Designing a minibinder against a bacterial transglycosylase SLT domain-containing protein

The target is a bacterial transglycosylase SLT domain-containing protein, or possibly one domain of it: MENYYANECCRGRVHRIPCGGNIDTWIAEACRAAGLPNTEGWVRGYKTLCERESSYNPNAINTTDYNAHGATVRDGHPLNCSRGLAQCIPLTFAEYHAAGTSKSIYDPVANIAASMGYVRQKYHVSSNGSDLAAKVQQADPTRPPQGY

Our starting minibinder is: SIPIMSPKELSEWHQAQERALYKAIDEGDTEEQLRLTEEMIEVFEKNGQKKLAKAYKWVLAETKEDGEDYEDLYN

All structures and binding effects here are computed from models of the complex, and none is measured.

We begin by changing Ala55 to Phe in the binder's third helix, and predicted binding is weaker. The alanine rests against the target's Ala94 and Glu95, whereas the variant has no reliable placement on the target. In this setting, a ring may be hard to fit where a methyl group sat. The starting design remains the baseline.

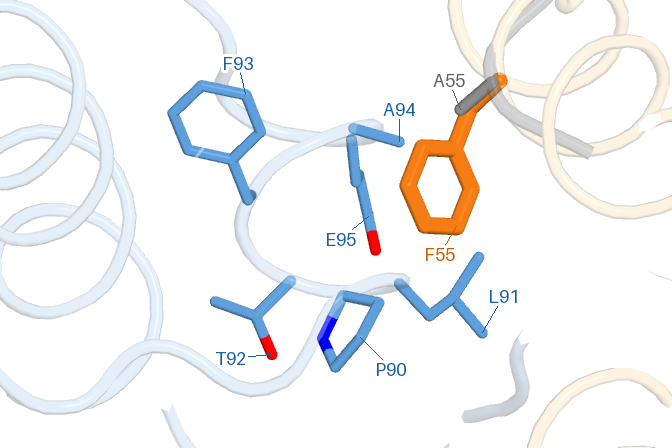
Ala55 to Phe, overlaid on the earlier pose near target Ala94 and Glu95, with the old side chain gray, the new one orange and target residues blue. The close-ups each come from a single predicted structure, whose polar contacts are dashed; a bond that most other predictions lack is treated as absent in the text.

Next come Tyr22 to Met in the binder's first helix and Glu38 to Ser in its second. Together they are expected to hurt. Tyr22 lies against the target's Asn80, while Glu38 has no consistent partner there. The variant's position is uncertain, and we cannot tell from this pair which mutation is responsible.

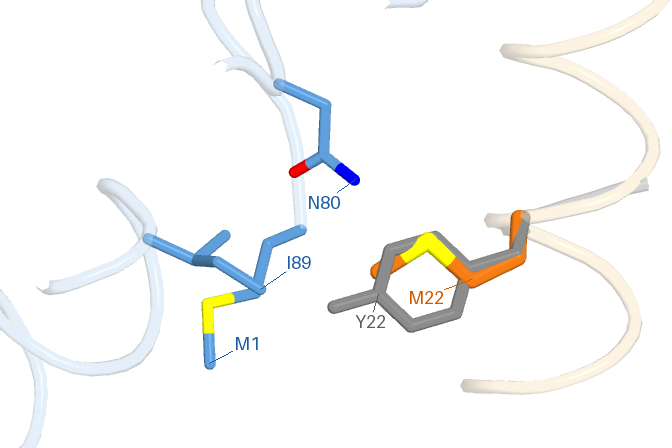
Tyr22 to Met, overlaid on the earlier pose near target Asn80 and Ile89.

With Asp69 to Phe, in the binder's fourth helix, predicted binding is reduced. The aspartate makes no lasting contact with the target, and the variant cannot be placed with confidence, so the contacts offer no explanation.

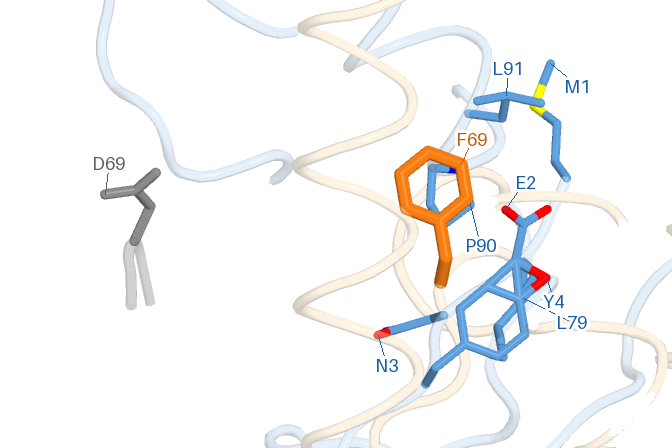
Asp69 to Phe, overlaid on the earlier pose with target Leu79, Pro90 and Leu91.

Now take Tyr22 to Met by itself. Predicted binding is weaker, so this mutation can do harm without Glu38 to Ser. Again no convincing complex emerges. A flexible methionine may be a poor substitute for the broad ring that meets the target's Asn80.

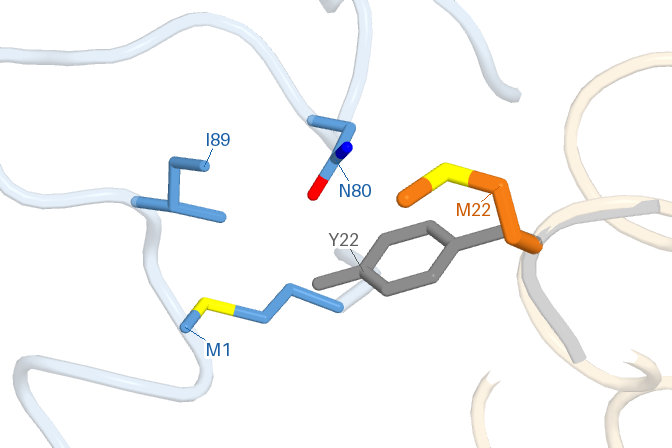
Tyr22 to Met alone, overlaid on the earlier pose beside target Asn80.

We pair Asp69 to Phe with Asp72 to Thr, both in the fourth helix, and predicted binding is improved. Phe69 has no regular target contact, but Thr72 settles against the target's Lys103, where the aspartate only grazed Lys103 and Ser104. The binder also shifts. Its Tyr22 reaches the target's Ala71 and Leu79, and its Lys51 meets Glu95, while its Ile25, Leu52 and Val59 lose contacts.

Threonine's methyl group may suit the hydrocarbon stem of lysine. Since Phe69 alone was unfavorable, Thr72 seems to matter, though we have not seen it without Phe69. Both mutations enter the baseline.

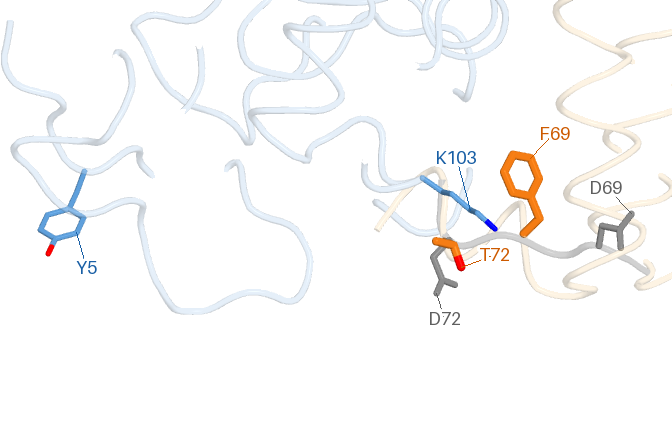
Asp72 to Thr and Asp69 to Phe, with target Tyr5 and Lys103.

Changing Tyr74 to Trp, in the binder's terminal loop, is expected to hurt badly. The tyrosine touches the target's Val73, Arg83 and Pro90 and forms a hydrogen bond to the backbone of Leu79. With tryptophan there is no dependable pose. The larger ring probably cannot reproduce that combination of fit and polar contact.

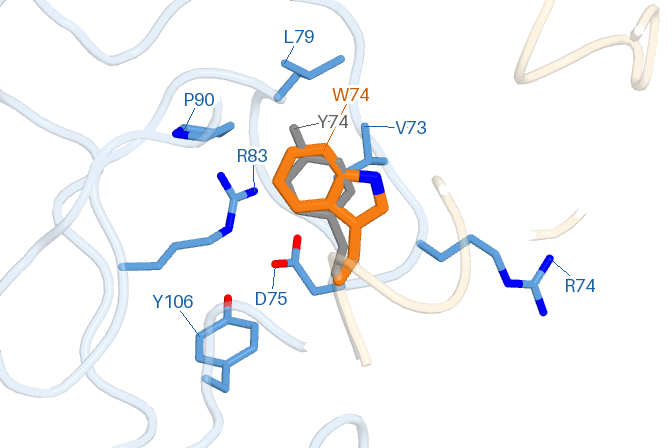
Tyr74 to Trp among target Val73, Leu79, Arg83 and Pro90.

When we change Thr72 to Tyr, predicted binding is much weaker. The threonine sits against the target's Lys103, and the variant finds no clear placement. This spot in the binder's fourth helix seems to suit a compact side chain better than a long aromatic one.

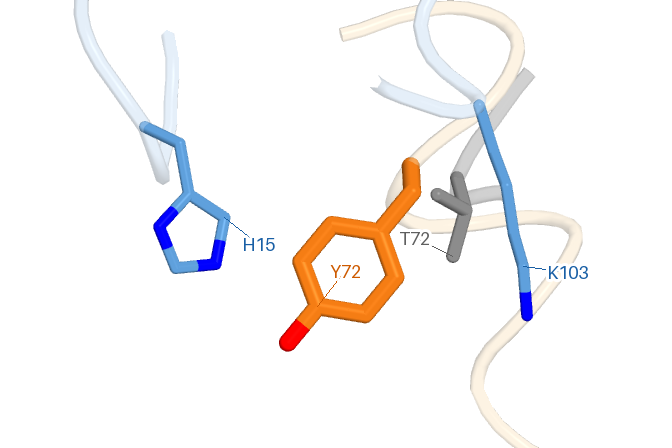
Thr72 to Tyr beside target His15 and Lys103.

The next variant combines Leu52 to Gly, in the third helix, with Tyr74 to Gln. Predicted binding is sharply reduced. Leu52 only brushes the target's Leu91, whereas Tyr74 is well engaged, and the new complex is too uncertain to read. Glycine could loosen the helix, and glutamine gives up the ring, so either might be responsible.

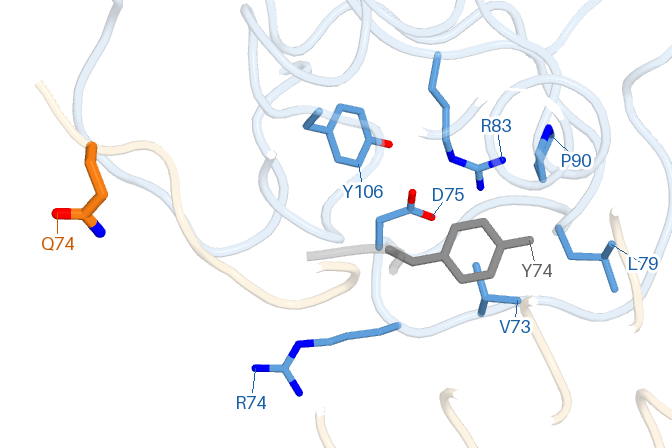
Tyr74 to Gln, overlaid on the earlier pose near target Val73, Arg83 and Pro90.

Glu18 to Lys, in the binder's first helix, is expected to hurt. The glutamate hardly reaches the target's Leu91, while the lysine lies against it and forms a salt bridge with Glu95. But the binder moves, recovering some starting contacts and giving up those from its Tyr22 to the target's Ala71 and Leu79, and from its Lys51 to Glu95. An attractive local pairing may come at the price of a poorer overall fit, so we keep the baseline.

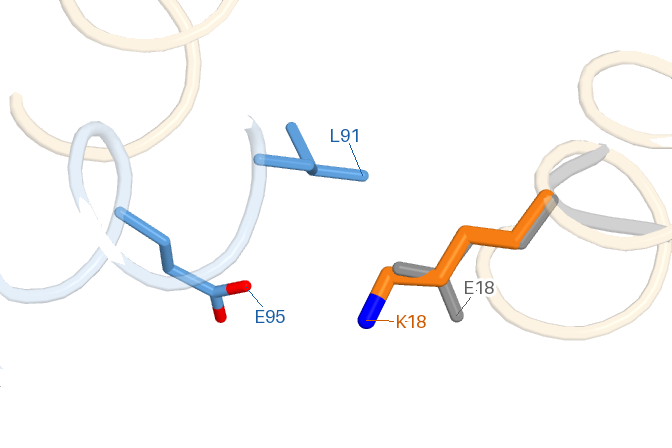
Glu18 to Lys near target Leu91 and Glu95, with the old binder overlaid on the new pose.

For Tyr74 to Ile, predicted binding is far weaker, and the binder's placement becomes unreliable. Isoleucine is hydrophobic, but it has neither a flat face to offer the target's Val73, Arg83 and Pro90 nor a hydroxyl for the backbone of Leu79. Hydrophobicity alone appears insufficient here.

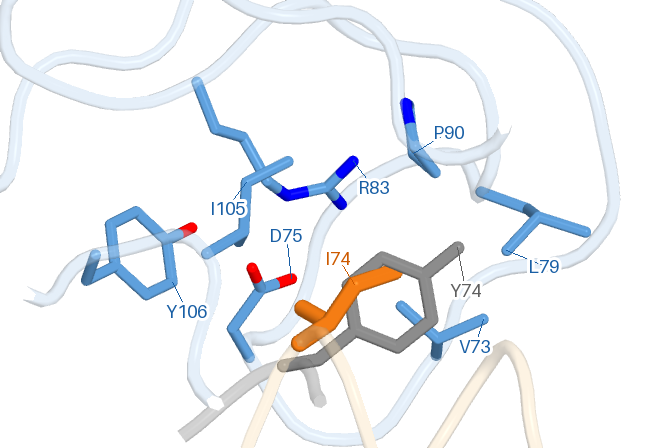
Tyr74 to Ile among target Val73, Leu79, Arg83 and Pro90.

In the third helix we change Val59 to Ser, and predicted binding is greatly reduced. The valine only skims the target's Ala94, so that contact hardly explains why the variant lacks a credible pose. Perhaps valine supports the binder's own fold in a way that a small polar residue cannot.

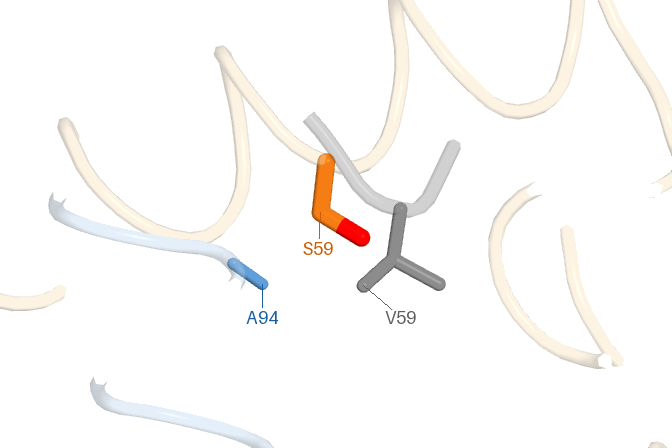
Val59 to Ser beside target Ala94.

Glu71 to Leu, in the fourth helix, is expected to hurt considerably. The glutamate lies along the target's Arg74 and forms a salt bridge with it. Leucine cannot pair with that charge, which may be why no settled arrangement is found.

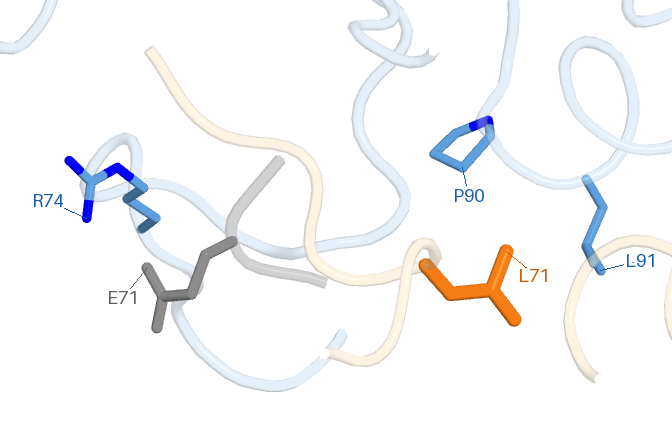
Glu71 to Leu, overlaid on the earlier pose near target Arg74.

Reversing a charge in the third helix, Lys51 to Asp, is expected to help. The lysine rests against the target's Glu95. The aspartate does too, which brings like charges close together, but it also forms a salt bridge with the target's Lys122. Nearby, the binder's Ala55 gains contact with Leu91. These gains plausibly outweigh the repulsion, and Asp51 joins the baseline.

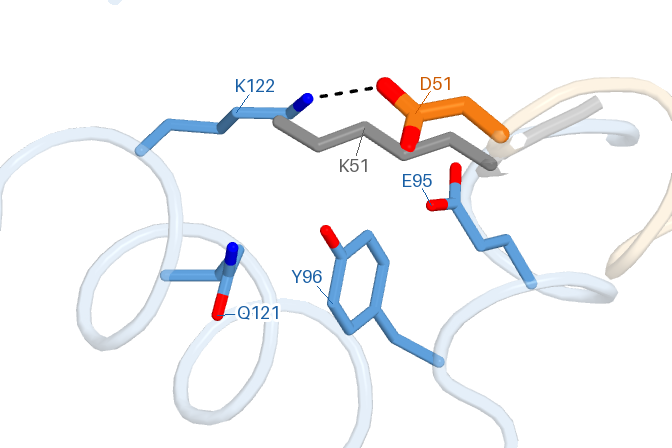
Lys51 to Asp near target Glu95, Gln121 and Lys122.

At the binder's C-terminus we change Asn75 to His. Predicted binding is reduced. Asparagine lightly touches the target's Ser104 and Tyr106, and histidine adds only glancing contacts with His15 and Arg16. These small differences do not account for the outcome.

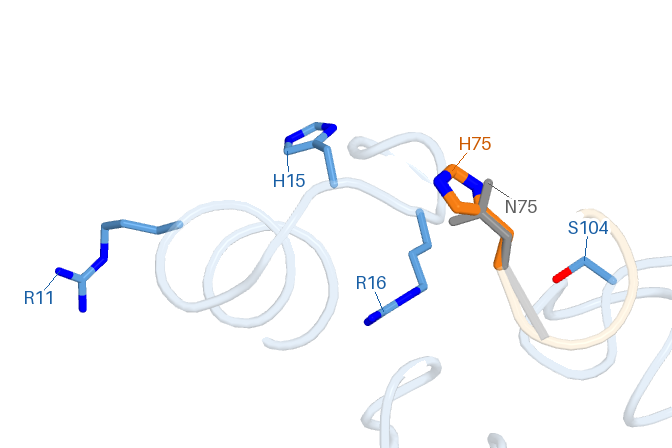
Asn75 to His near target His15, Arg16 and Ser104.

With Asp51 to Arg and Glu71 to Asp together, predicted binding is weaker. Arg51 forms a salt bridge with the target's Glu95 and touches Gln121, but the bridge to Lys122 is gone. Asp71 keeps the pairing with the target's Arg74. Elsewhere, the binder's Lys54 loses a hydrogen bond to the backbone of Glu95, and its Tyr74 loses touch with Asp75. The result fits a preference for aspartate at position 51, although the shorter acid at 71 could also contribute.

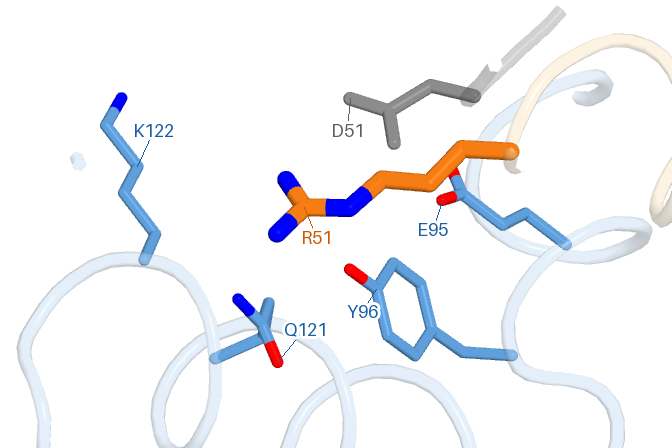
Asp51 to Arg near target Glu95, Gln121 and Lys122.

Tyr74 to Lys leaves predicted binding much weaker. In the baseline the tyrosine contacts the target's Val73, Asp75, Arg83 and Pro90, and still bonds to the backbone of Leu79. Lysine might in principle pair with Asp75, yet no trustworthy pose results. As with the other replacements, the likely problem is losing tyrosine's particular shape and hydroxyl.

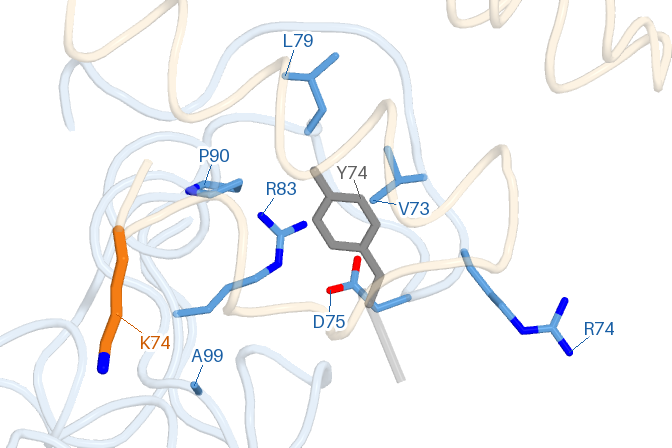
Tyr74 to Lys, overlaid on the earlier pose near target Asp75, Arg83 and Pro90.

We now change Phe69 to Leu and Leu73 to Met in the fourth helix, and predicted binding is heavily reduced. By this stage Phe69 leans on the target's Lys103. Leu73 sits against Phe93 and makes a backbone-to-backbone hydrogen bond with Ile105. The variant cannot be positioned reliably. Both replacements are hydrophobic, which suggests that shape matters, but we cannot separate their effects.

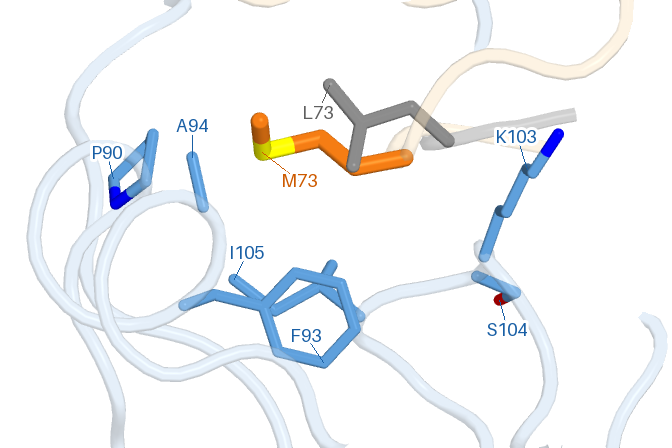
Leu73 to Met near target Phe93, Lys103 and Ile105.

Glu71 to Asn is expected to hurt a great deal, and its placement on the target is uncertain. Asparagine is polar, but it is shorter than glutamate and has no charge for the target's Arg74. Leucine also lost the pose and aspartate kept it, so the negative charge looks important.

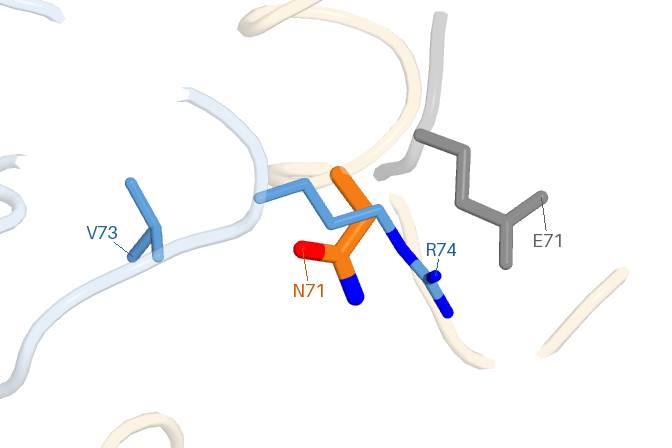
Glu71 to Asn beside target Val73 and Arg74.

We return to Ala55 to Phe, this time on the current baseline, and predicted binding is much stronger. The alanine touches the target's Leu91, Ala94 and Glu95. The phenylalanine instead lies against Leu79, Pro90 and Leu91, a hydrophobic patch well suited to a ring. The binder shifts, bringing its His14 and Gln15 onto the target's Ala71, with Gln15 forming a hydrogen bond to the backbone of Thr72. The binder's Tyr22 leaves Leu79, and its Asp51 moves away from the like charge of Glu95.

This same mutation was unfavorable in the starting design. The changes at positions 51, 69 and 72 apparently make it useful, though we cannot say which are needed. Phe55 is carried forward.

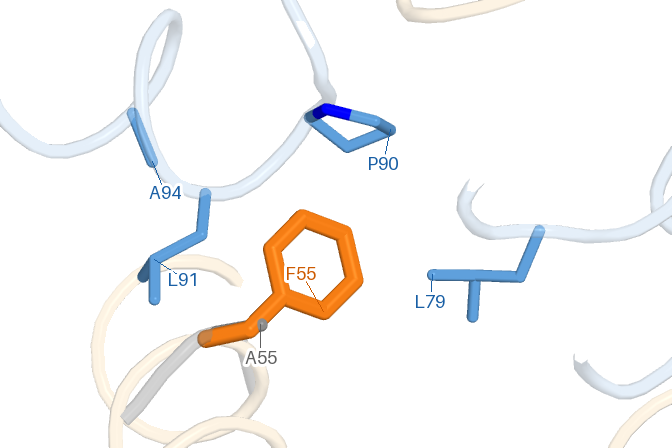
Ala55 to Phe near target Leu79, Pro90 and Leu91, with the old binder overlaid on the new pose.

The best design overall therefore carries Lys51 to Asp, Ala55 to Phe, Asp69 to Phe and Asp72 to Thr. Its interface is modelled with confidence, and its predicted binding is far stronger than at the start.

Its sequence is: SIPIMSPKELSEWHQAQERALYKAIDEGDTEEQLRLTEEMIEVFEKNGQKDLAKFYKWVLAETKEDGEFYETLYN

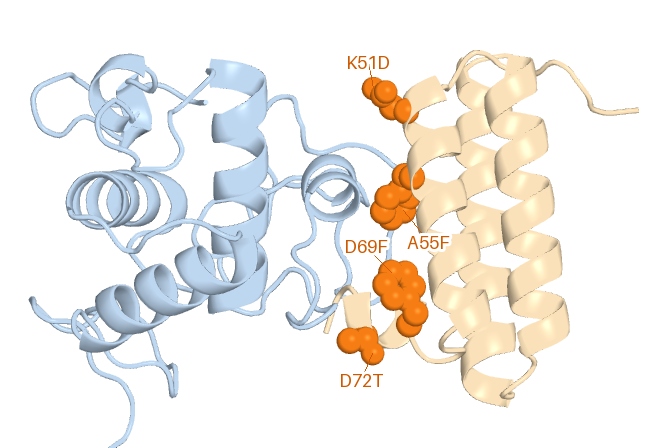
The final complex, with the target pale blue, the binder pale orange and side chains that differ from the start as orange spheres.

So what does this target want from a binder? The predictions favor aromatic and hydrophobic side chains over its Leu79, Pro90, Leu91, Phe93 and Ala94. The binder supplies these through Phe55, given the accompanying mutations, and through Tyr56, Trp58 and Leu73, whose backbone also bonds to the target's Ile105. At binder position 74 they favor tyrosine over every alternative tried, fitted against the target's Val73, Asp75, Arg83 and Pro90.

Around that center, they favor an acid at binder position 71 for the target's Arg74, which the binder's Asp26 and Tyr22 also engage. Beside the target's Lys103, they favor a compact Thr72 together with Phe69, and the binder's Glu62 adds a salt bridge. Aspartate is preferred at position 51, although in the final pose it rests on the target's Leu91, and the binder's Lys54 pairs with Glu95.

The models argue against replacing the binder's Tyr74, neutralizing Glu71, putting a large ring at 72, or changing Tyr22 to Met or Val59 to Ser. They also caution against judging a mutation by a new salt bridge alone, because its predicted value depends on how the whole binder sits.